# Sequence changes in a nanobody against the *Pseudomonas* VR protein

The target was the VR protein from *Pseudomonas*, of which the sequence used may be a single domain. The binder was a nanobody of 113 residues. Structures and binding verdicts alike were computed; nothing was measured.

Target sequence: MLFMDECVELLSAIDARTWFESLVFSARKLGYSKVLYALKPNKEAQNNAAEIMSNFPDDWRRRYDNENYSIIDPTVFHSFSSSLPIPWEDKLYKTQKEKEFAEEARWAGLSHGMTLPIHGPQGQVGMLSLSCDPMSEPEYQKTLKNSLGAATLLRDYAVTSSFNHFQQGSGYTAPHLTPRELEILHWAWAEKTTWEIGKILSLSEPTVEFHFKNIRRKLKVTSRRLAVARAIQLDLISP

Starting nanobody sequence: QVQLQESGGGLVQPGGSLRLSCAASGTIVGRNDMGWYRQAPGKERELVASITSSGRRYYAESVEGRFTISRDNVKNTLYLQMNSLKPEDTAMYYCRDENSSSWGQGTQVTVSS

Backbone model:
């Protein structure tokens, strides 16, 4: 009950730092000392395009990014396909790589917690991860049970209040594609191969691939097919 | 090695005041997020007040306006000034370094009518 009044304070934050400080304070009241908030502009954007605010240990965050752990972290995959919170329990980690990941997280003090997926009204995706101190399994289950409703409410207020503080949530700004990039996308939509596009535009195949790399970066997608789909969605190209 | 030692608890009448201290070593109070927590008998440990590395202070609604968190960077010490104490403030009070996740041993505060 009173917890909702504290969540409303997130809506009044004047900048990203004070917003995150308020989020951390609210999470700590629920028993979760460490917080990670991540937001991408859409499901197809690369995970490294996510904007992240975190008080997770700095060494862990650097290692996570350097080893590209977002491709094996099962909470990331869960957040793409579900809105339901997921506790960090052993059954979440199925493959050997996932189990090794879980052990490294445990050594960083991130063995107990939950992840709450984010699906924003304009296609944003992300997650709110809450970590508590290591504790006995009965204590952890009690913490989860007592906090799940309030944490879900906190996630909803965090999502809504974050949009003014993140480029991904501040409103969509159309990416600026060069005329050459638009030409390449046009022919990719016509299902031309890299070689065919090169013949049409008098470009080498490596040059065409370089342009596709820039297009994927600007549209925040991971494949040529997704780049065409995104460009159509944004009215950047037409038949 | 982070060590946190609380002091200043005791027995006080309703409406009274206490000042808790948390002397720290192996960490720098002025550079970390620090917190005061409390645990009443039969209840969960709850966050009461925090001070961030930037100096911003946050309070649980139940103590806002009555408690003040502060720190002395020369003495490397965290404080909690508790005014207008109520029987429901009776608890064991713990200092925490949020960066290292380290706890103190606690100091008992008892408010009896």
């Amino acid at each position: 009950m009173l917890f909702m009044d504290e969540c409303v304070e997130l809506l009044s934050a004047i900048d990203a730092r004070t917003w995150f400080e308020s989020l951390v304070f609210s999470a700590r009241k629920l028993g979760y000392s460490k917080v990670l908030y991540a937001l991408k502009p859409n499901k197809e954007a690369q995970n490294n395009a996510a904007e992240i605010m975190s008080n997770f240990p700095d060494d862990w965050r650097r290692r996570y990014d350097n080893e590209n752990y977002s491709i094996i972290d099962p909470t990331v995959f869960h957040s793409f396909s579900s809105s339901l919170p997921i506790p960090w329990e052993d059954k979440l980690y199925k493959t050997q790589k996932e189990k090794e990941f879980a052990e490294e997280a445990r050594w960083a003090g991130l063995s107990h917690g939950m992840t709450l997926p984010i699906h924003g009204p304009q296609g944003q995706v992300g997650m709110l991860s809450l970590s508590c101190d290591p504790m006995s399994e009965p204590e952890y289950q009690k913490t989860l049970k007592n906090s799940l409703g309030a944490a879900t409410l906190l996630r909803d207020y965090a999502v809504t209040s974050s949009f003014n503080h993140f480029q991904q949530g501040s409103g969509y700004t159309a990416p600026h594609l060069t005329p050459r990039e638009l030409e390449i996308l046009h022919w990719a939509w016509a299902e031309k191969t890299t070689w065919e596009i090169g013949k049409i535009l008098s470009l080498s195949e490596p040059t065409v691939e370089f342009h596709f790399k820039n297009i994927r970066r600007k549209l925040k997608v991971t494949s040529r097919r997704l780049a065409v789909a995104r460009a159509i969605q944004l009215d950047l190209i037409s038949p | 090695q982070v060590q946190l030692q609380e002091s200043g608890g005791g027995l006080v009448q309703p409406g009274g005041s206490l000042r808790l201290s948390c002397a720290a070593s192996g960490t720098i109070v002025g550079r970390n997020d620090m917190g005061w927590y409390r645990q009443a008998p039969g209840k969960e440990r709850e966050l009461v007040a925090s001070i961030t590395s930037s100096g911003r202070r946050y309070y649980a609604e139940s103590v806002e306006g009555r408690f003040t968190i502060s720190r002395d960077n020369v003495k490397n010490t965290l404080y909690l000034q508790m005014n207008s104490l109520k029987p429901e403030d009776t608890a064991m009070y713990y200092c925490r370094d949020e960066n290292s996740s380290s706890w103190g041993q606690g100091t008992q505060v008892t408010v009896s009518s």

Both chains were numbered sequentially, so the nanobody numbers follow no antibody scheme. The site lay mainly on target helices, around Glu21, Phe25 and Arg28, with the strand residues Ser33 and Lys34 beside them and Asp133 on a nearby loop. It thus offered an aromatic ring flanked by acidic and basic groups. In the starting model, CDR2 of the nanobody covered Glu21 and Phe25, Asp33 (CDR1) and Glu98 (CDR3) formed salt bridges with target Arg28, and Arg96 (CDR3) formed one with target Asp133. In the framework, Glu44 paired with target Lys142, and Leu47 lay against target Phe25, Arg28 and Lys29.

Each mutant was compared with the parent sequence, meaning the best design up to that point.

## 1. p.Tyr58Leu

Tyr58, in CDR2, hydrogen-bonded to target Glu21 and packed against both Glu21 and Phe25. Leucine kept the bulk but lost the hydroxyl and the ring. The mutant was much more likely to bind, by the model, and became the parent sequence. Leu58 touched only Phe25, while the neighbouring Arg56 gained hydrogen bonds to Ser22 and to the backbone of Thr18. A plausible reason is that a purely hydrophobic side chain suited the ring of Phe25 better than one carrying a polar group.

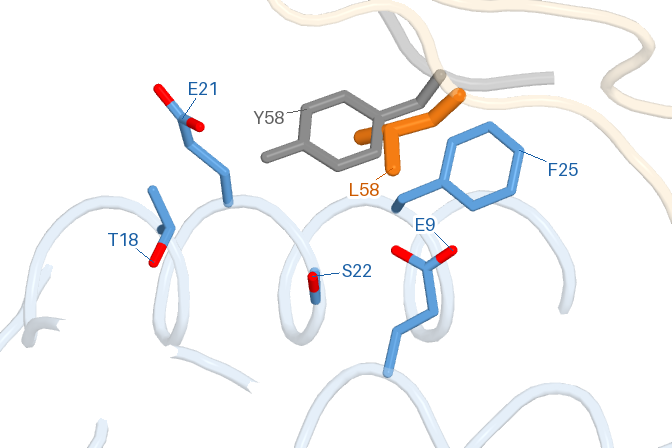
p.Tyr58Leu beside target residues Glu21 and Phe25, with the old side chain in gray, the new one in orange and the target in blue. Only one of the repeated predictions is pictured each time, with dashes for its possible hydrogen bonds; the text counts only contacts that most of the models share.

## 2. p.Leu58Asn with p.Glu98Asp

Leu58 rested on target Phe25. Glu98, in CDR3, formed a salt bridge with target Arg28, and its backbone hydrogen-bonded to Lys34. One replacement introduced a polar amide; the other kept the negative charge on a shorter side chain. By the model, this mutant was much less likely to bind, and the parent sequence stood. No reliable placement was obtained, so new contacts could not be read. Asparagine's polarity against Phe25 and aspartate's shorter reach towards Arg28 are both possible causes, and the pair does not separate them.

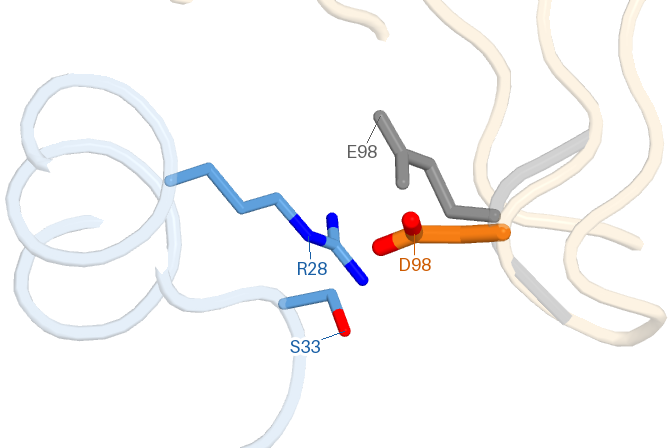
p.Glu98Asp laid onto the earlier design's pose, near target residues Arg28 and Ser33.

## 3. p.Leu58Ile with p.Arg96Tyr

Leu58 again lay on target Phe25, and Arg96 held its salt bridge with target Asp133. Isoleucine is as hydrophobic as leucine but branches closer to the backbone; tyrosine has no positive charge. The prediction was a mutant much less likely to bind, and it was not carried forward. The model gave no dependable pose. Loss of the charge opposite Asp133 may have contributed, but the share of each replacement was unknown.

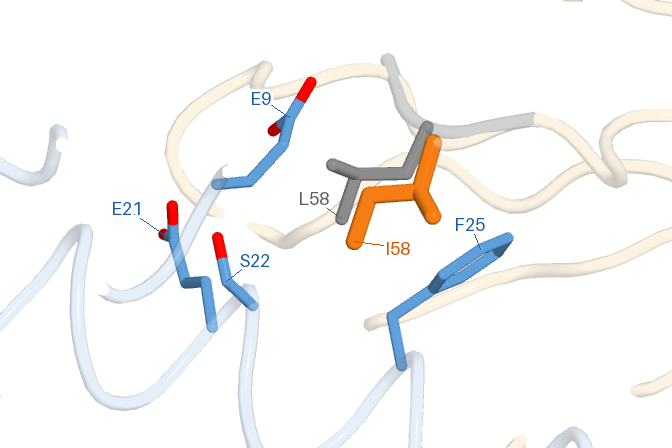
p.Leu58Ile laid onto the earlier design's pose, near target residues Glu21, Ser22 and Phe25.

## 4. p.Thr52Phe with p.Arg56Thr

Both positions are in CDR2. Thr52 hydrogen-bonded to target Glu21 and packed on it. Arg56 formed a salt bridge with Glu21 and hydrogen bonds to Ser22 and the Thr18 backbone. The double mutant was more likely to bind, by the model, a plain gain that made it the new parent sequence. Phe52 now packed on target Glu21 and Val24, and Thr56 hydrogen-bonded to Arg17 and Glu21. The added hydrophobic contact with Val24 may have outweighed the lost salt bridge, although the two replacements were not tested apart.

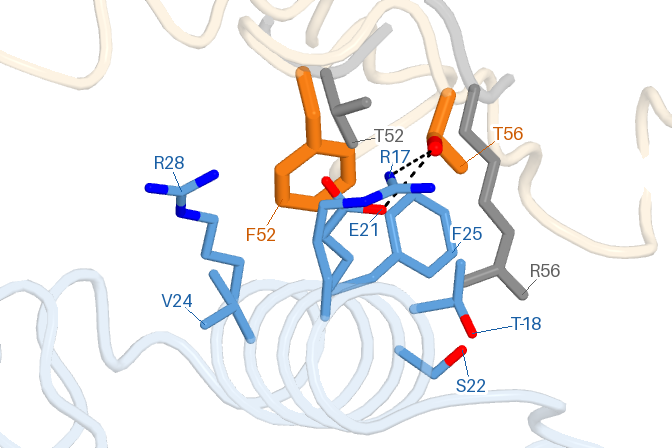
p.Thr52Phe and p.Arg56Thr near target residues Arg17, Glu21 and Val24.

## 5. p.Arg96Tyr

Here the CDR3 replacement was made alone, removing the partner of target Asp133. It left the mutant much less likely to bind, by the model, and the parent sequence was retained. The interface could not be modelled with confidence. Since tyrosine is uncharged, the missing salt bridge is the likeliest explanation. This loss could by itself account for the fall of mutant 3, so isoleucine at position 58 remained unjudged.

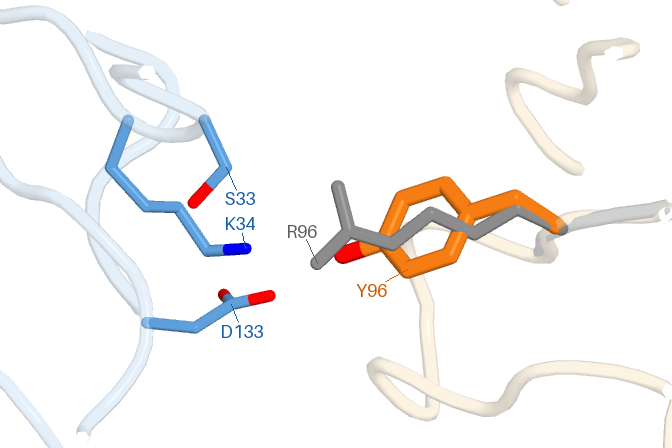
p.Arg96Tyr laid onto the earlier design's pose, near target residues Lys34 and Asp133.

## 6. p.Phe52Ser with p.Thr56Arg

Phe52 packed on target Glu21 and Val24, and Thr56 hydrogen-bonded to Arg17 and Glu21. The replacements put a small polar residue at 52 and restored arginine at 56. By the model, binding became much less likely, and the mutant was set aside. Ser52 hydrogen-bonded to Glu21, and Arg56 regained its salt bridge there, but the contact with Val24 was gone and Ser54 no longer packed on Arg17. The lost hydrophobic contact probably mattered, though Arg56 may share the blame.

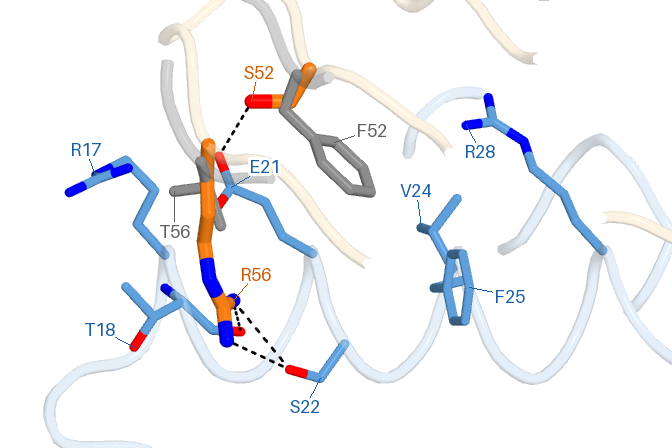
p.Phe52Ser and p.Thr56Arg near target residues Arg17, Glu21 and Val24.

## 7. p.Arg57Thr with p.Arg96Lys

Arg57, in CDR2, had no lasting contact with the target, whereas Arg96 held the salt bridge with Asp133. Lysine preserved the positive charge. The mutant was plainly more likely to bind, by the model, and became the parent sequence. Thr57 also lacked a steady contact, Lys96 kept the salt bridge, and Ser101 now packed on Asp133. Retention of the charge explains why Lys96 could be tolerated, but the contacts do not clearly explain the gain or assign it to either replacement.

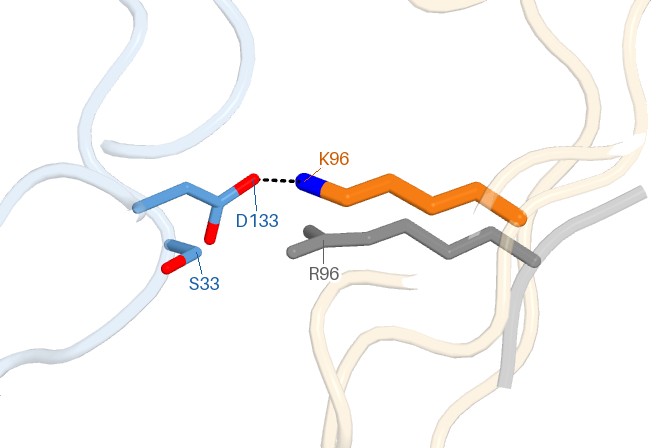
p.Arg96Lys near target residues Ser33 and Asp133.

## 8. p.Asp33Gln with p.Leu58Val

Asp33 paired with target Arg28, and Leu58 covered Phe25. Glutamine is neutral, and valine is smaller than leucine. This mutant was much less likely to bind, by the model, and the parent sequence was unchanged. Its pose was too uncertain to interpret. The lost charge opposite Arg28 and the reduced bulk at Phe25 are both reasonable suspects, and neither was isolated.

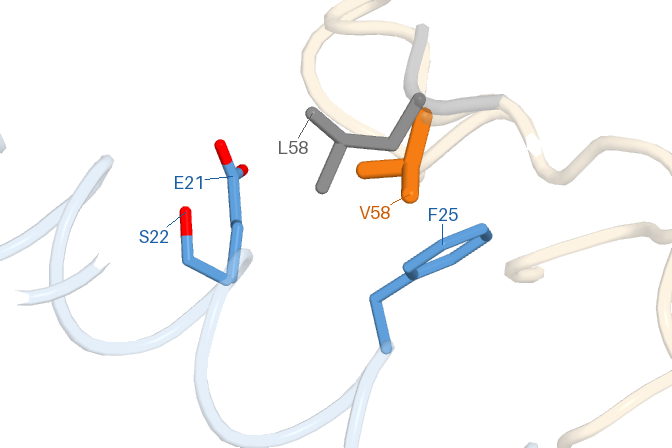
p.Leu58Val laid onto the earlier design's pose, near target residues Glu21, Ser22 and Phe25.

## 9. p.Tyr59Leu

Tyr59 sat at the edge of the interface, making only marginal contact with target Phe25. Replacement by leucine left the mutant about as likely to bind as its parent, by the model, and the parent sequence was kept. Leu59 made the same marginal contact. Glu61 was no longer close to the like-charged Asp5 of the target, but this brought no visible benefit. A side chain so little engaged probably had little influence.

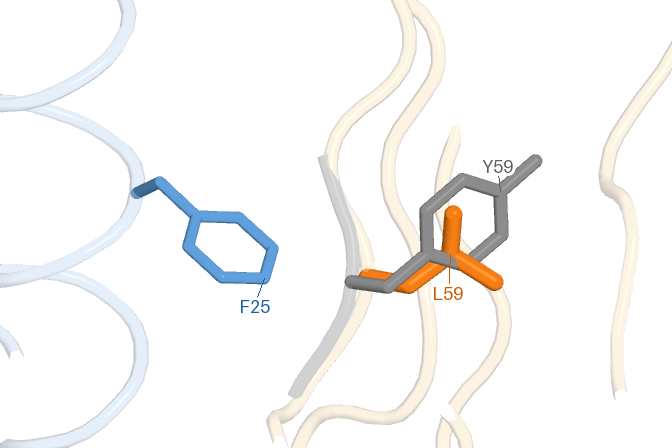
p.Tyr59Leu near target residue Phe25.

## 10. p.Ser50Arg

Ser50, a small CDR2 residue, packed on target Phe25. Arginine introduced both length and positive charge. The mutant was much less likely to bind, by the model, and was not adopted. No trustworthy arrangement emerged. Because this was a single replacement, the loss belongs to it; the likely reason is that a large, charged side chain did not fit where serine sat against Phe25.

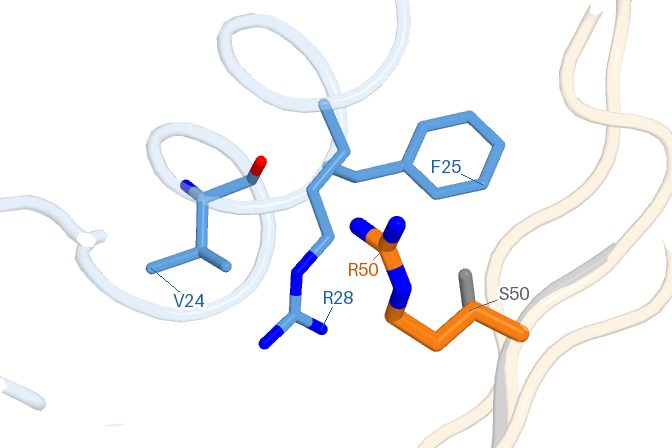
p.Ser50Arg laid onto the earlier design's pose, near target residues Val24, Phe25 and Arg28.

## 11. p.Leu58Phe with p.Tyr59Phe

Leu58 packed on target Phe25, which Tyr59 only grazed. Both became phenylalanine. The model found the mutant neither more nor less likely to bind, so the parent sequence remained. Phe58 reached Glu21 and Ser22 as well as Phe25, and Phe52 also came to touch Phe25, while Thr56 stopped packing on Glu21. The aromatic ring kept position 58 hydrophobic, which may be why it was tolerated, but the broader contact gave no advantage.

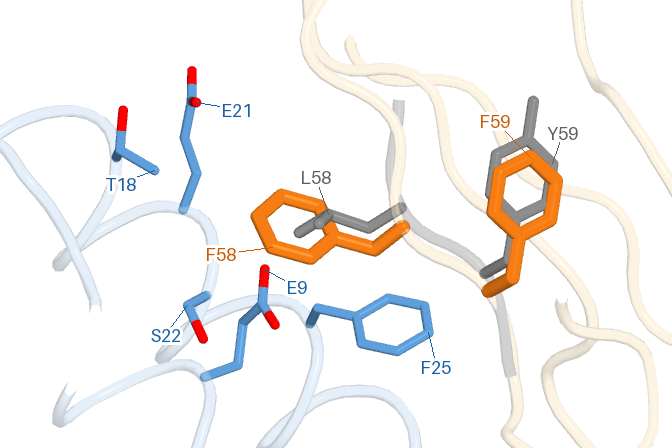
p.Leu58Phe and p.Tyr59Phe near target residues Glu21, Ser22 and Phe25.

## 12. p.Ser54Asn with p.Leu58Phe

Ser54, in CDR2, hydrogen-bonded to target Arg17 and Glu21 and packed on Arg17; Leu58 lay on Phe25. The mutant was much less likely to bind, by the model, and was discarded. Its placement was unresolved. Phe58 had been tolerated beside Phe59 in mutant 11, so suspicion falls on the larger Asn54, without proof.

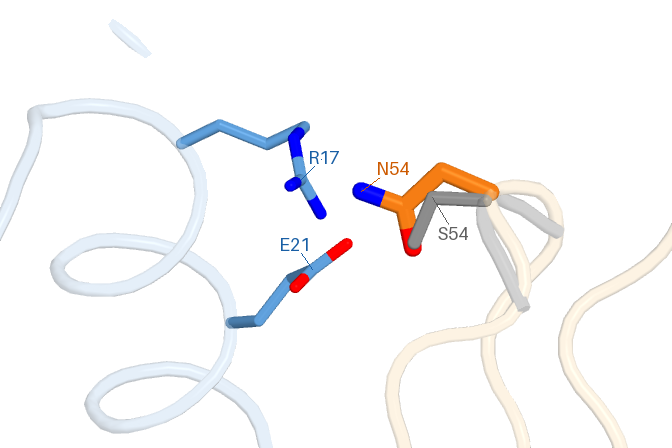
p.Ser54Asn laid onto the earlier design's pose, near target residues Arg17 and Glu21.

## 13. p.Phe52Thr with p.Thr56Arg

Phe52 packed on target Glu21 and Val24, and Thr56 hydrogen-bonded to Arg17 and Glu21. The replacements restored the starting residues at both positions. Binding was much less likely, by the model, and the parent sequence stood. Thr52 packed on Glu21 alone, and Arg56 recovered its salt bridge, but Ser54 lost its contacts with Arg17 and Ser101 its hydrogen bond to Asp133. As with mutant 6, loss of hydrophobic contact with Val24 is a likely contributor.

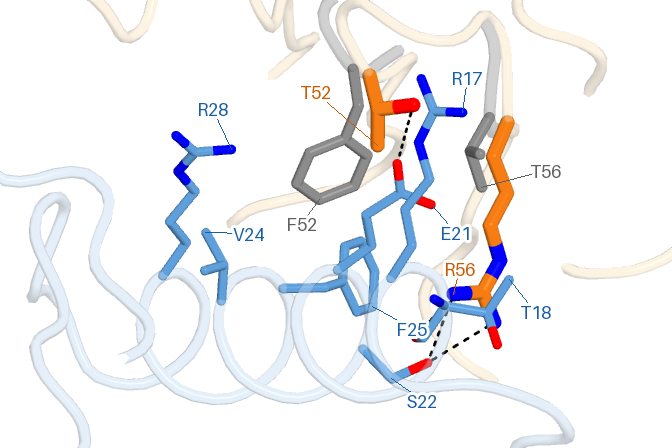
p.Phe52Thr and p.Thr56Arg near target residues Arg17, Glu21 and Val24.

## 14. p.Ser54Arg with p.Leu58Asp

Ser54 engaged target Arg17 and Glu21, and Leu58 covered Phe25. Both replacements introduced charge. The outcome was a mutant much less likely to bind, by the model, and it was not retained. No pose could be relied upon. Arg54 would have faced the like-charged Arg17, and Asp58 would have set a charge against Phe25; either could have been harmful.

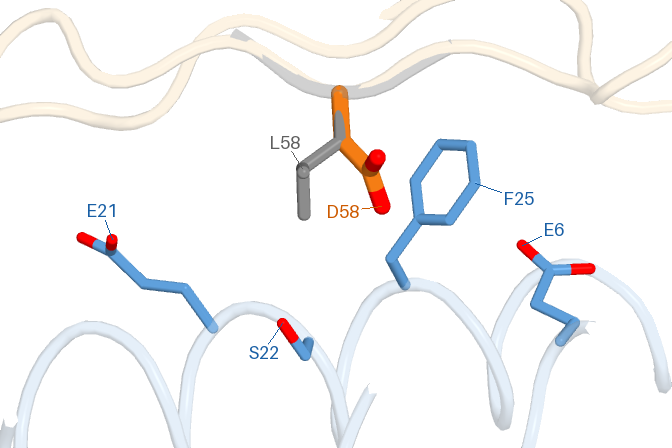
p.Leu58Asp laid onto the earlier design's pose, near target residues Glu6, Glu21 and Phe25.

## 15. p.Ser54Asp with p.Tyr59Lys

Ser54 held its hydrogen bonds to target Arg17 and Glu21, while Tyr59 made slight contact with Phe25. The mutant was much less likely to bind, by the model, leaving the parent sequence in place. The modelled interface was again indefinite. Repulsion between Asp54 and Glu21 is one possible reason, but Lys59 was not tested separately.

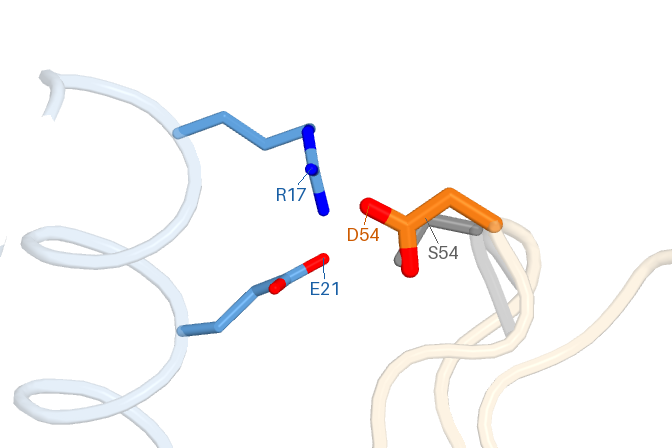
p.Ser54Asp laid onto the earlier design's pose, near target residues Arg17 and Glu21.

## 16. p.Ser54Gln with p.Ser101Arg

Ser54 contacted target Arg17 and Glu21; Ser101, in CDR3, hydrogen-bonded to Asp133 and packed on it. Both serines gave way to much longer side chains. By the model, the mutant was much less likely to bind, and it did not replace the parent. No secure contacts were available. Arg101 had a charge suited to Asp133, so excess size at one or both positions is the more natural suspicion.

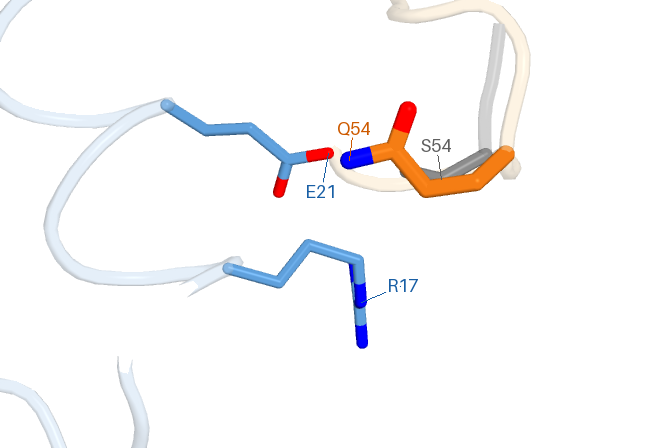
p.Ser54Gln laid onto the earlier design's pose, near target residues Arg17 and Glu21.

## The final design and what this target wants

The best design was the parent sequence established by mutant 7. It carried Phe52, Thr56, Thr57, Leu58 and Lys96, and was much more likely to bind than the starting nanobody, by the model.

Final nanobody sequence: QVQLQESGGGLVQPGGSLRLSCAASGTIVGRNDMGWYRQAPGKERELVASIFSSGTTLYAESVEGRFTISRDNVKNTLYLQMNSLKPEDTAMYYCKDENSSSWGQGTQVTVSS

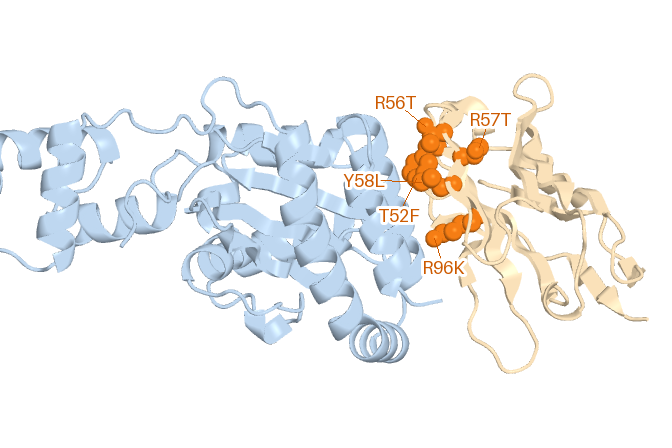
The whole final complex, with the target in pale blue, the nanobody in pale orange and the side chains that differ from the start as orange spheres.

The predictions favored a hydrophobic centre framed by matched charges. At position 58, leucine suited target Phe25 better than tyrosine did, and phenylalanine was tolerated alongside Phe59. Asparagine, aspartate, isoleucine and valine all appeared in failed pairs, so their individual effects remain uncertain. Phe52, which reached Val24, was favored together with Thr56; serine or threonine at 52 with Arg56 fared much worse, even though the salt bridge to Glu21 returned.

Position 96 needed a positive charge for Asp133: arginine and lysine both supplied it, and tyrosine alone was strongly disfavored. Acidic residues at 33 and 98 matched Arg28, and the failed pairs suggest keeping Asp33 and the full length of Glu98, without proving either point. Glu44, opposite Lys142, and Leu47, on the Phe25 side of the site, also contributed contacts but were never varied.

Small residues were favored where CDR2 ran close to the target. Arginine at 50 was clearly disfavored. At 54, asparagine, arginine, aspartate and glutamine each failed in company with another replacement, which makes serine the prudent choice. Ser101 is also best kept, although its only replacement was tested in a pair. Position 59 had more freedom, accepting leucine alone and phenylalanine in a pair without a predicted change. The main things to avoid are therefore bulk or charge at position 50, probably larger side chains at 54, and loss of the positive charge facing Asp133.